# Substitutions in a nanobody against 5-carboxymethyl-2-hydroxymuconate isomerase

Target, 5-carboxymethyl-2-hydroxymuconate isomerase: MPHLSLEYSANLRGKVDFTELCLKLRDAVLGTGLFEIGAIRVRAFEASAWAVADALPENGFVDMSFRIGKGRSQEEKKRAGEAIFSTATNAMSRLLETQNFALSLEIREIESTLSWKKNAMHDRLRKQ

Starting nanobody, numbered sequentially rather than by an antibody scheme: QVQLVETGGGLVQPGGSLKLSCAASGSIFKIFLMGWYRQAPGKQRELVATMSNDGFSFSEDSVKGRFTISRDNAKNTVYLQMNSLKPEDTAVYYCNALALGKYVKQYWGQGTQVTVSS

The two are predicted to dock like this:
């Protein structure tokens, strides 16, 4: 069940099209071949209040958290992280050229005995 | 339009092997992922294995170590080598392809029957 969540500072409005970024990141996750299409969810959350580094108003961030089920090798997880991070760095290259932007990604595995799911998109996409 | 044609199904004894093929034709330039699903009688279709354009593969736990997906880019064909077959592997096997776009487009083959029985 791959969940990719982005948290970003509100001062990035108009500098990043987060809807388009979510679509590109969904494509990157899918393109790894590690996850079934119906399971992928990508979303972005705007931080309305933030303090980054020395607190200059121009400082901004995008933090990415990728939650997945168990069963992938360390190499497979690294490949997924590299695909996601490369897609993000390419989309936000102008911000990364500044001295005021932080980008991060981490991967966490979900405890399998503490996960509950009903996902009608699996049924629909598997029968198309 | 993309067409997918599966071949290679059949009847085999437990412990045997089969190799499935799926040839893609048509507007294939946007395809970025190909793979195999299977559907046993009375069950939902399930993912078996995938292969990306870059040559990376993934297999579900139930077939890992027994099934191997591979690709011939020149022929636009993916293969599923199935070894150590078990009666539980009996199913219709479907080729699947995903094409890039704002909305991912999905294509299916007609399926090929694999039966593992004494």
């Amino acid at each position: 069940m791959p969940h990719l969540s982005l948290e970003y500072s509100a001062n990035l409005r108009g500098k990043v099209d987060f809807t388009e970024l979510c679509l590109k990141l969904r494509d990157a996750v899918l393109g790894t071949g590690l996850f079934e299409i119906g399971a992928i969810r990508v979303r972005a959350f705007e931080a309305s209040a933030w303090a980054v580094a020395d607190a200059l108003p121009e400082n901004g961030f995008v933090d990415m958290s990728f939650r997945i089920g168990k069963g992938r090798s360390q190499e497979e997880k690294k490949r997924a992280g590299e695909a996601i991070f490369s897609t993000a760095t390419n989309a936000m290259s102008r911000l990364l050229e500044t001295q005021n932007f932080a980008l991060s990604l981490e991967i966490r595995e979900i405890e399998s005995t503490l996960s509950w799911k009903k996902n009608a998109m699996h049924d629909r996409l598997r029968k198309q | 339009q993309v067409q997918l044609v599966e071949t290679g199904g059949g009847l085999v004894q437990p412990g045997g092997s089969l190799k499935l093929s799926c040839a893609a034709s048509g507007s294939i330039f946007k395809i970025f992922l190909m793979g195999w699903y299977r559907q046993a009688p009375g069950k939902q279709r399930e993912l078996v294995a995938t292969m990306s354009n870059d040559g990376f593969s993934f297999s579900e736990d139930s077939v890992k170590g027994r099934f191997t997906i591979s690709r011939d880019n020149a022929k636009n064909t993916v293969y599923l080598q199935m070894n150590s077959l078990k009666p539980e592997d009996t199913a219709v096997y479907y080729c699947n392809a995903l094409a890039l776009g704002k909305y991912v487009k999905q294509y299916w083959g007609q399926g090929t029957q694999v039966t593992v029985s004494s």

All structures and binding effects described here are computed predictions, not experimental findings.

## The CDR loops around target Leu30 and Leu34

The first design combines S52G and F58A in CDR2 with V104A in CDR3. In the parent, the best design so far, Ser52 grazes target Gly31, Phe58 packs against target Leu34 and Arg72, and Val104 rests on target Leu30 and Ile37. According to the prediction, this variant binds worse than the parent. Gly52 has no steady contact, Ala58 keeps only Leu34, and Ala104 just skims the target, although binder Phe56 gains target Thr32. Lost packing is a likely cause, but no single substitution can be blamed.

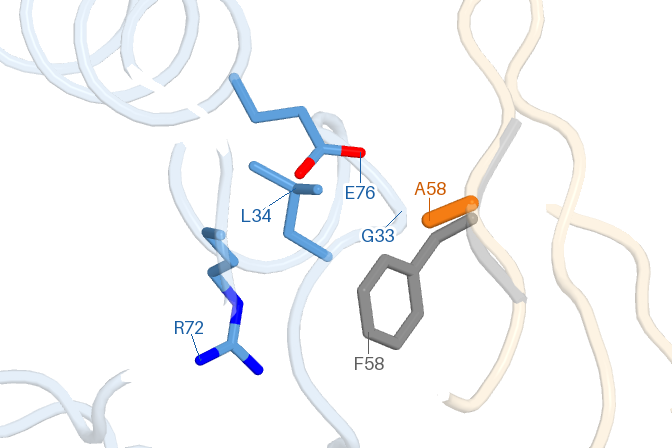
F58A beside target Gly33, Leu34, Arg72 and Glu76, with the old side chain gray, the new one orange and target residues blue. Only one of the repeated predictions is pictured each time, with dashes for its possible hydrogen bonds; the text follows the consensus of the predictions, so the two can differ.

G101W puts a large ring in CDR3, where glycine lightly touches target Arg26 and Asp27. Predicted binding deteriorates. The tryptophan finds no lasting partner, and binder Leu98 loses target Ile37, suggesting that the bulk disturbs the loop.

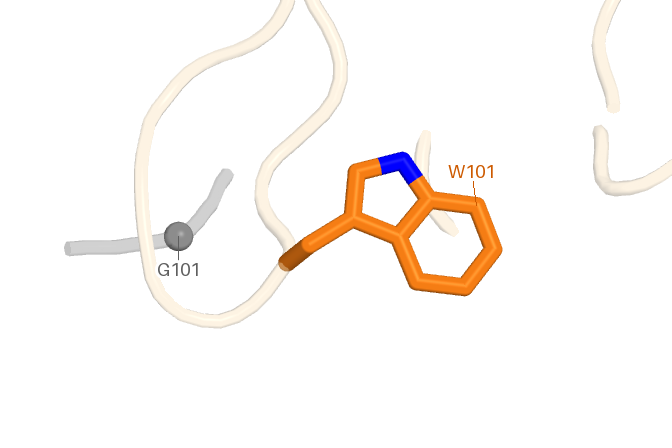
G101W, with the old binder laid onto the new pose and no target residue close enough to draw.

F32I replaces a CDR1 ring that lies on target Leu30 and Gly31. Given this substitution, the model expects improved binding, and the design becomes the parent. Ile32 packs on Leu30 alone. A compact aliphatic side chain may fit this helix surface more comfortably, though the contacts do not explain the gain.

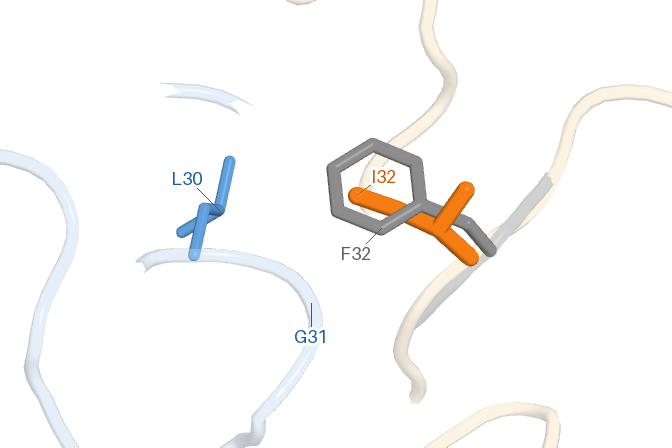
F32I with target Leu30 and Gly31.

G101R changes the CDR3 glycine, which has no steady target contact in this parent. The variant is predicted to bind less well. Arginine makes no steady contact either. Since tryptophan also loses ground, the loop may need glycine's small size or backbone freedom.

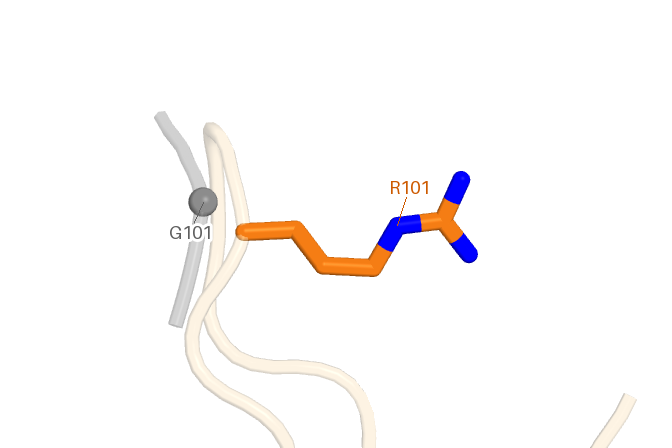
G101R, with no target residue near enough to show.

The next design makes L33Y in CDR1, F56L in CDR2 and V104S in CDR3. Binder Leu33 packs on target Gly33, Phe56 on target Arg79, and Val104 on target Leu30 and Ile37. Computed binding falls below the parent's. Tyr33 and Leu56 keep their partners, Leu56 adds target Leu34, and Ser104 trades its packing for a hydrogen bond to target Arg26. Binder Ile32 gains target Gly31, while binder Thr50 stops packing on Gly33. The hydrogen bond may not repay the lost nonpolar contact, but the effects cannot be separated.

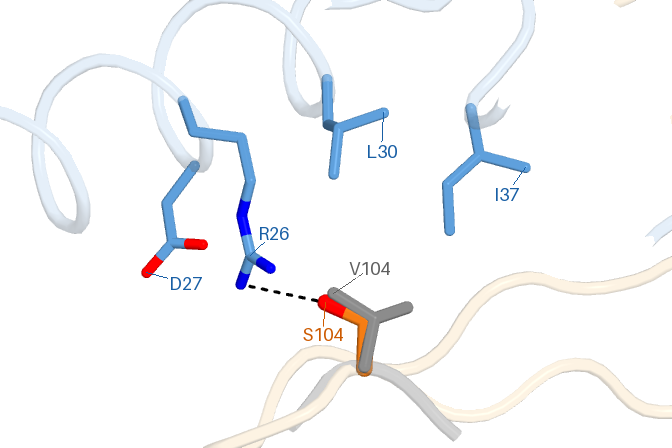
V104S with target Arg26, Asp27, Leu30 and Ile37.

## CDR3 against the target helices

T50V in CDR2 comes with L98D and L100S in CDR3. Thr50 packs on target Gly33 and hydrogen-bonds to its backbone, Leu98 covers target Leu30 and Ile37, and Leu100 lies against target Asp27. The model expects greatly diminished binding and cannot place the nanobody reliably. Valine lacks threonine's hydroxyl, and aspartate would bring charge to a hydrophobic patch. Either could be costly, but neither is isolated.

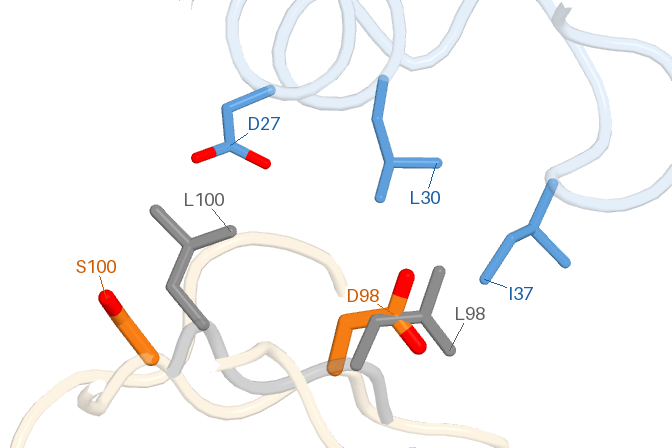
L98D and L100S laid onto the earlier design's pose, with target Asp27, Leu30 and Ile37.

L100V shortens the leucine that packs on target Asp27. According to the prediction, the variant binds about as well as the parent, which stays. Valine only brushes Asp27, so close packing against this charged residue appears to contribute little.

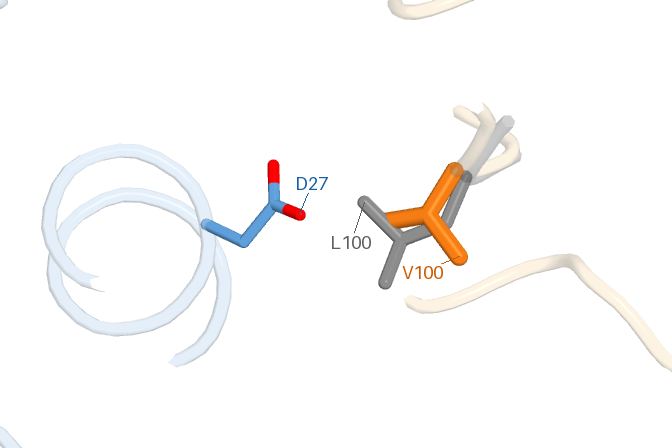
L100V beside target Asp27.

L98W enlarges the residue covering target Leu30 and Ile37. Predicted binding deteriorates sharply, and no dependable pose emerges. Tryptophan is hydrophobic too, so the likely problem is shape: its rigid double ring may not fit where leucine does.

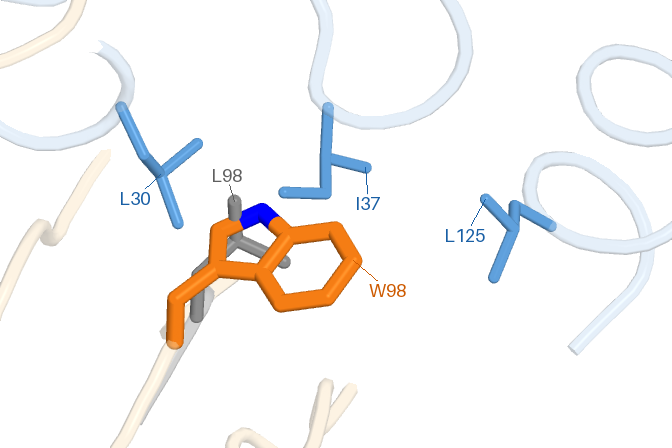
L98W with target Leu30, Ile37 and Leu125.

## CDR2 and CDR3 on either side of target Gly33

F58Q swaps the CDR2 ring on target Leu34 and Arg72 for a flexible amide. The model expects weaker binding. Gln58 holds only Leu34. Binder Leu33 and Thr50 also lose their packing on target Gly33, as does framework Tyr37 on target Glu36. The ring may help seat this whole face of the nanobody.

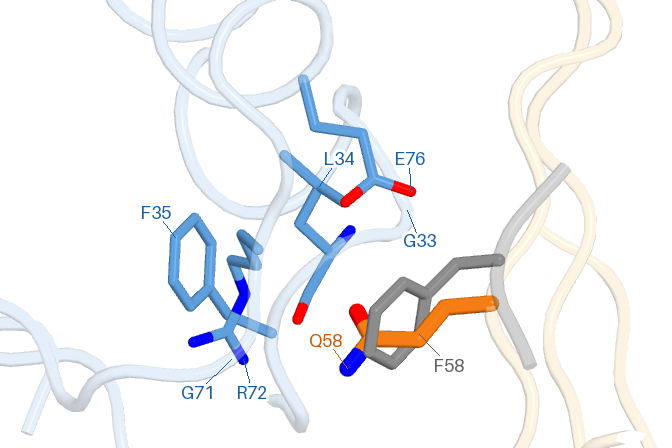
F58Q among target Gly33, Leu34, Phe35, Gly71, Arg72 and Glu76.

S57Y alters the neighboring serine, which just reaches target Glu76. This variant is predicted to bind worse than the parent. Tyrosine makes only glancing contact with target Gly33, Leu34 and Glu76, and binder Leu33, Tyr37 and Thr50 lose the same packing as with F58Q. Its bulk probably unsettles the fit.

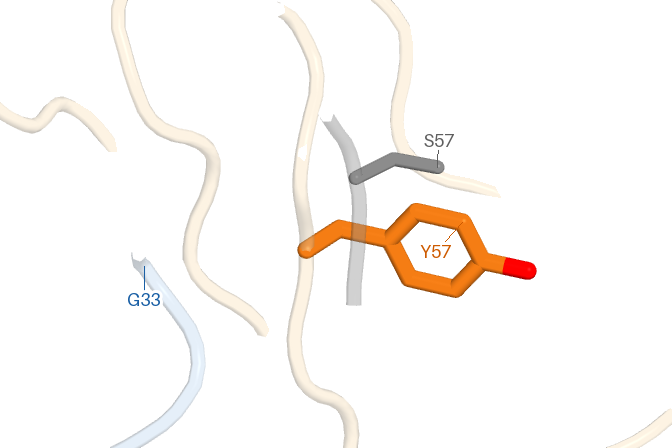
S57Y near target Gly33.

V104K puts lysine in place of the CDR3 valine on target Leu30 and Ile37. Computed binding drops steeply, with no trustworthy pose. A long, positively charged side chain probably clashes with a nonpolar patch that has target Arg26 beside it. This agrees with the losses in the designs containing Ala104 and Ser104.

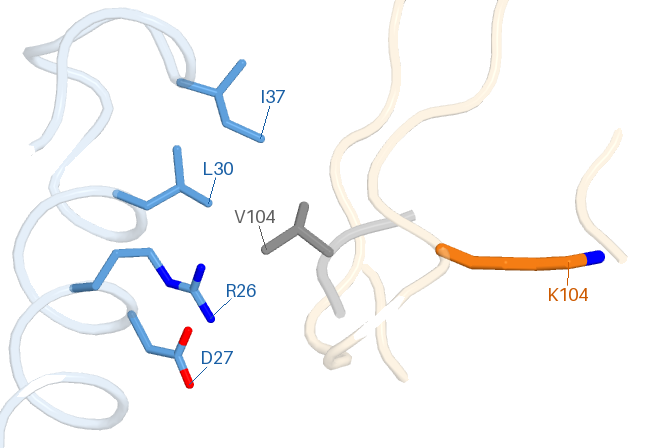
V104K laid onto the earlier design's pose, with target Arg26, Asp27, Leu30 and Ile37.

Another design joins S52A, F58Y and L100V. Ser52 grazes target Gly31 and Thr32, Phe58 packs on target Leu34 and Arg72, and Leu100 on target Asp27. The model expects improved binding, so all three pass into the new parent. Ala52 now also brushes target Arg79, Tyr58 packs on Leu34 and target Glu76, and Val100 barely reaches Asp27. Binder Asp54 gains a salt bridge to Arg79, while Leu98 loses target Ile37. Because L100V alone is about neutral, the CDR2 pair is the likelier source of the gain, although neither member can be credited individually.

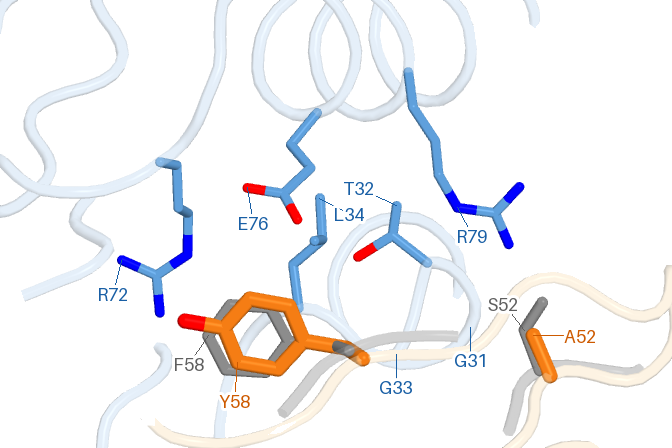
F58Y and S52A with target Gly31, Thr32, Gly33, Leu34, Arg72, Glu76 and Arg79.

K102R changes a CDR3 lysine that has no steady target contact in this parent. The variant is predicted to bind much as the parent does and is not kept. Arginine only grazes target Arg26, so the choice between these positive side chains seems to matter little.

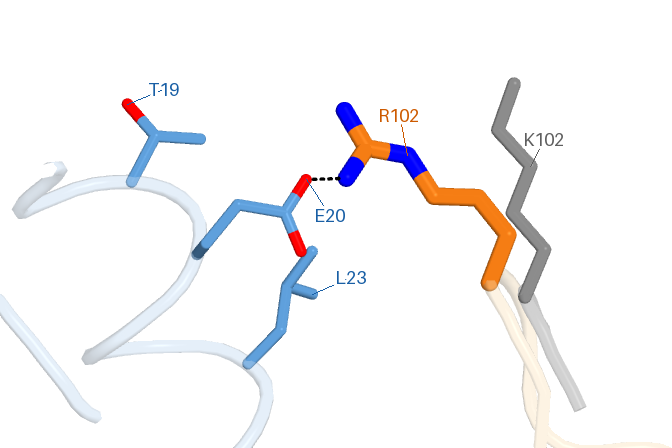
K102R with target Thr19, Glu20 and Leu23.

## CDR2 near target Arg72, Glu76 and Arg79

S57P replaces a serine that now lacks any steady target contact. Predicted binding improves, and this design becomes the parent. Proline has no steady contact either, so direct packing does not explain the result. By restricting the backbone, it may hold the flanking Phe56 and Tyr58 in a useful arrangement.

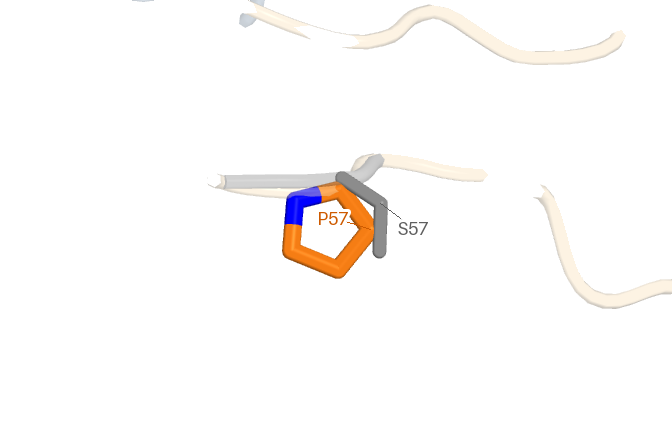
S57P, with no target residue close enough to draw.

F56M, L98I and V100R are made together. Phe56 spreads over target Glu75, Glu76 and Arg79, Leu98 again covers target Leu30 and Ile37, and Val100 skims target Asp27. The model expects diminished binding. Met56 keeps only Arg79, while Ile98 preserves leucine's contacts. Arg100 barely touches Asp27 despite their opposite charges, and the backbone of binder Gly101 gains a hydrogen bond to target Arg26. Losing the ring at position 56 is a plausible cause, though it is not isolated.

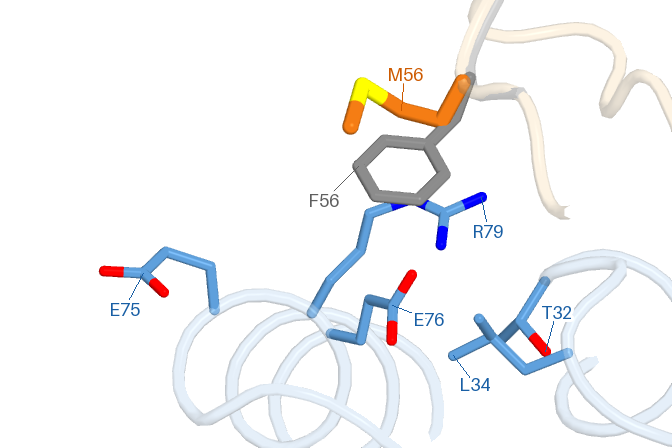
F56M with target Thr32, Leu34, Glu75, Glu76 and Arg79.

Y58S removes a ring that in this parent packs on target Leu34, Arg72 and Glu76. According to the prediction, the variant binds worse. Serine merely brushes target Gly33 and Leu34, suggesting that a hydroxyl is no substitute for the ring's broad surface.

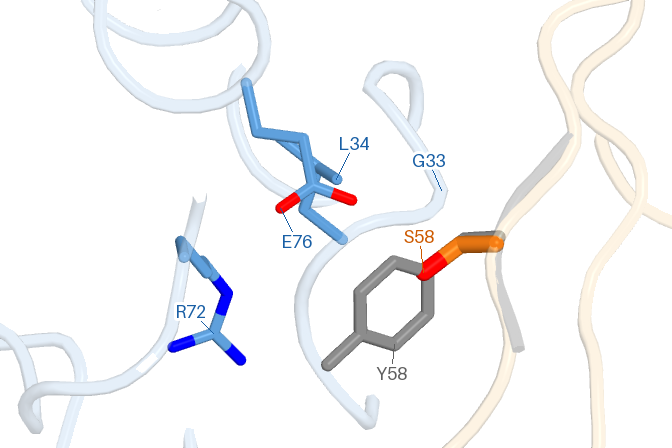
Y58S with target Gly33, Leu34, Arg72 and Glu76.

Y58V replaces the same tyrosine, on target Leu34, Arg72 and Glu76, with a branched nonpolar residue. Computed binding deteriorates markedly. Valine packs on target Gly33 and Leu34 but reaches neither Arg72 nor Glu76. Binder Leu33 shifts from Gly33 to target Leu30 and Gly31, Ala52 settles on target Thr32, and Thr50 loses its hydrogen bond to the Gly33 backbone. This rearrangement may explain the size of the loss, and hydrophobicity alone appears insufficient here.

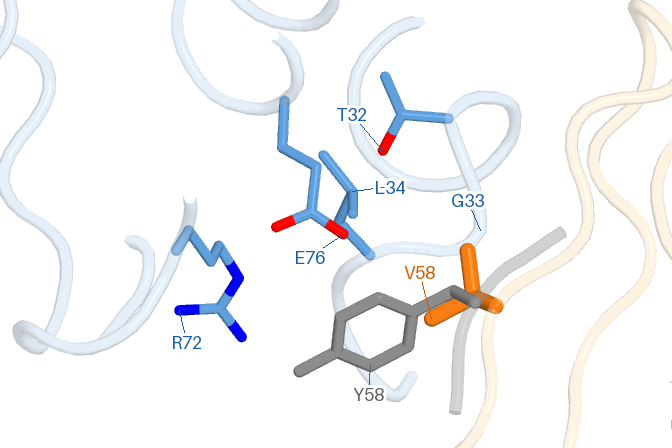
Y58V with target Thr32, Gly33, Leu34, Arg72 and Glu76.

## The whole interface

The best design carries F32I, S52A, S57P, F58Y and L100V. It has a confidently modelled interface and is predicted to bind far better than the starting nanobody.

Final sequence: QVQLVETGGGLVQPGGSLKLSCAASGSIFKIILMGWYRQAPGKQRELVATMANDGFPYSEDSVKGRFTISRDNAKNTVYLQMNSLKPEDTAVYYCNALAVGKYVKQYWGQGTQVTVSS

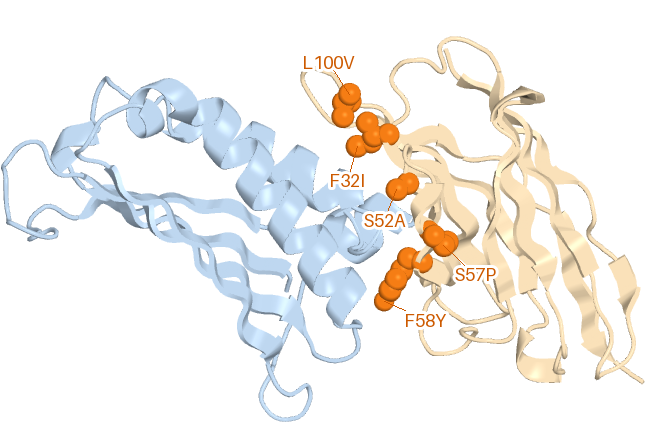
The final complex, with the target pale blue, the binder pale orange and side chains that differ from the start as orange spheres.

The predictions favor medium-sized aliphatic side chains on the target's hydrophobic patch: binder Leu98 and Val104 over Leu30 and Ile37, with Ile32 against Leu30. In CDR2 they favor an aromatic ring at position 58, spanning target Leu34, Arg72 and Glu76, and proline at 57. Phe56 along target Glu75, Glu76 and Arg79 also looks worth keeping, although it changes only in combinations.

Polar contacts complete the modelled interface, though none is tested alone. Binder Thr50 hydrogen-bonds to the backbone of target Gly33, where binder Leu33 also packs. Binder Asp54 pairs with target Arg79, and binder Tyr37 with target Glu36. Binder Gln44, Arg45, Gln106, Trp108 and Gly109 hold the target's tail from Asp123 to Gln128.

Binder positions 100 and 102 tolerate conservative changes. The predictions argue against tryptophan at 98, charge on the hydrophobic patch, large side chains at 101, tyrosine at 57, and giving up the ring at 58.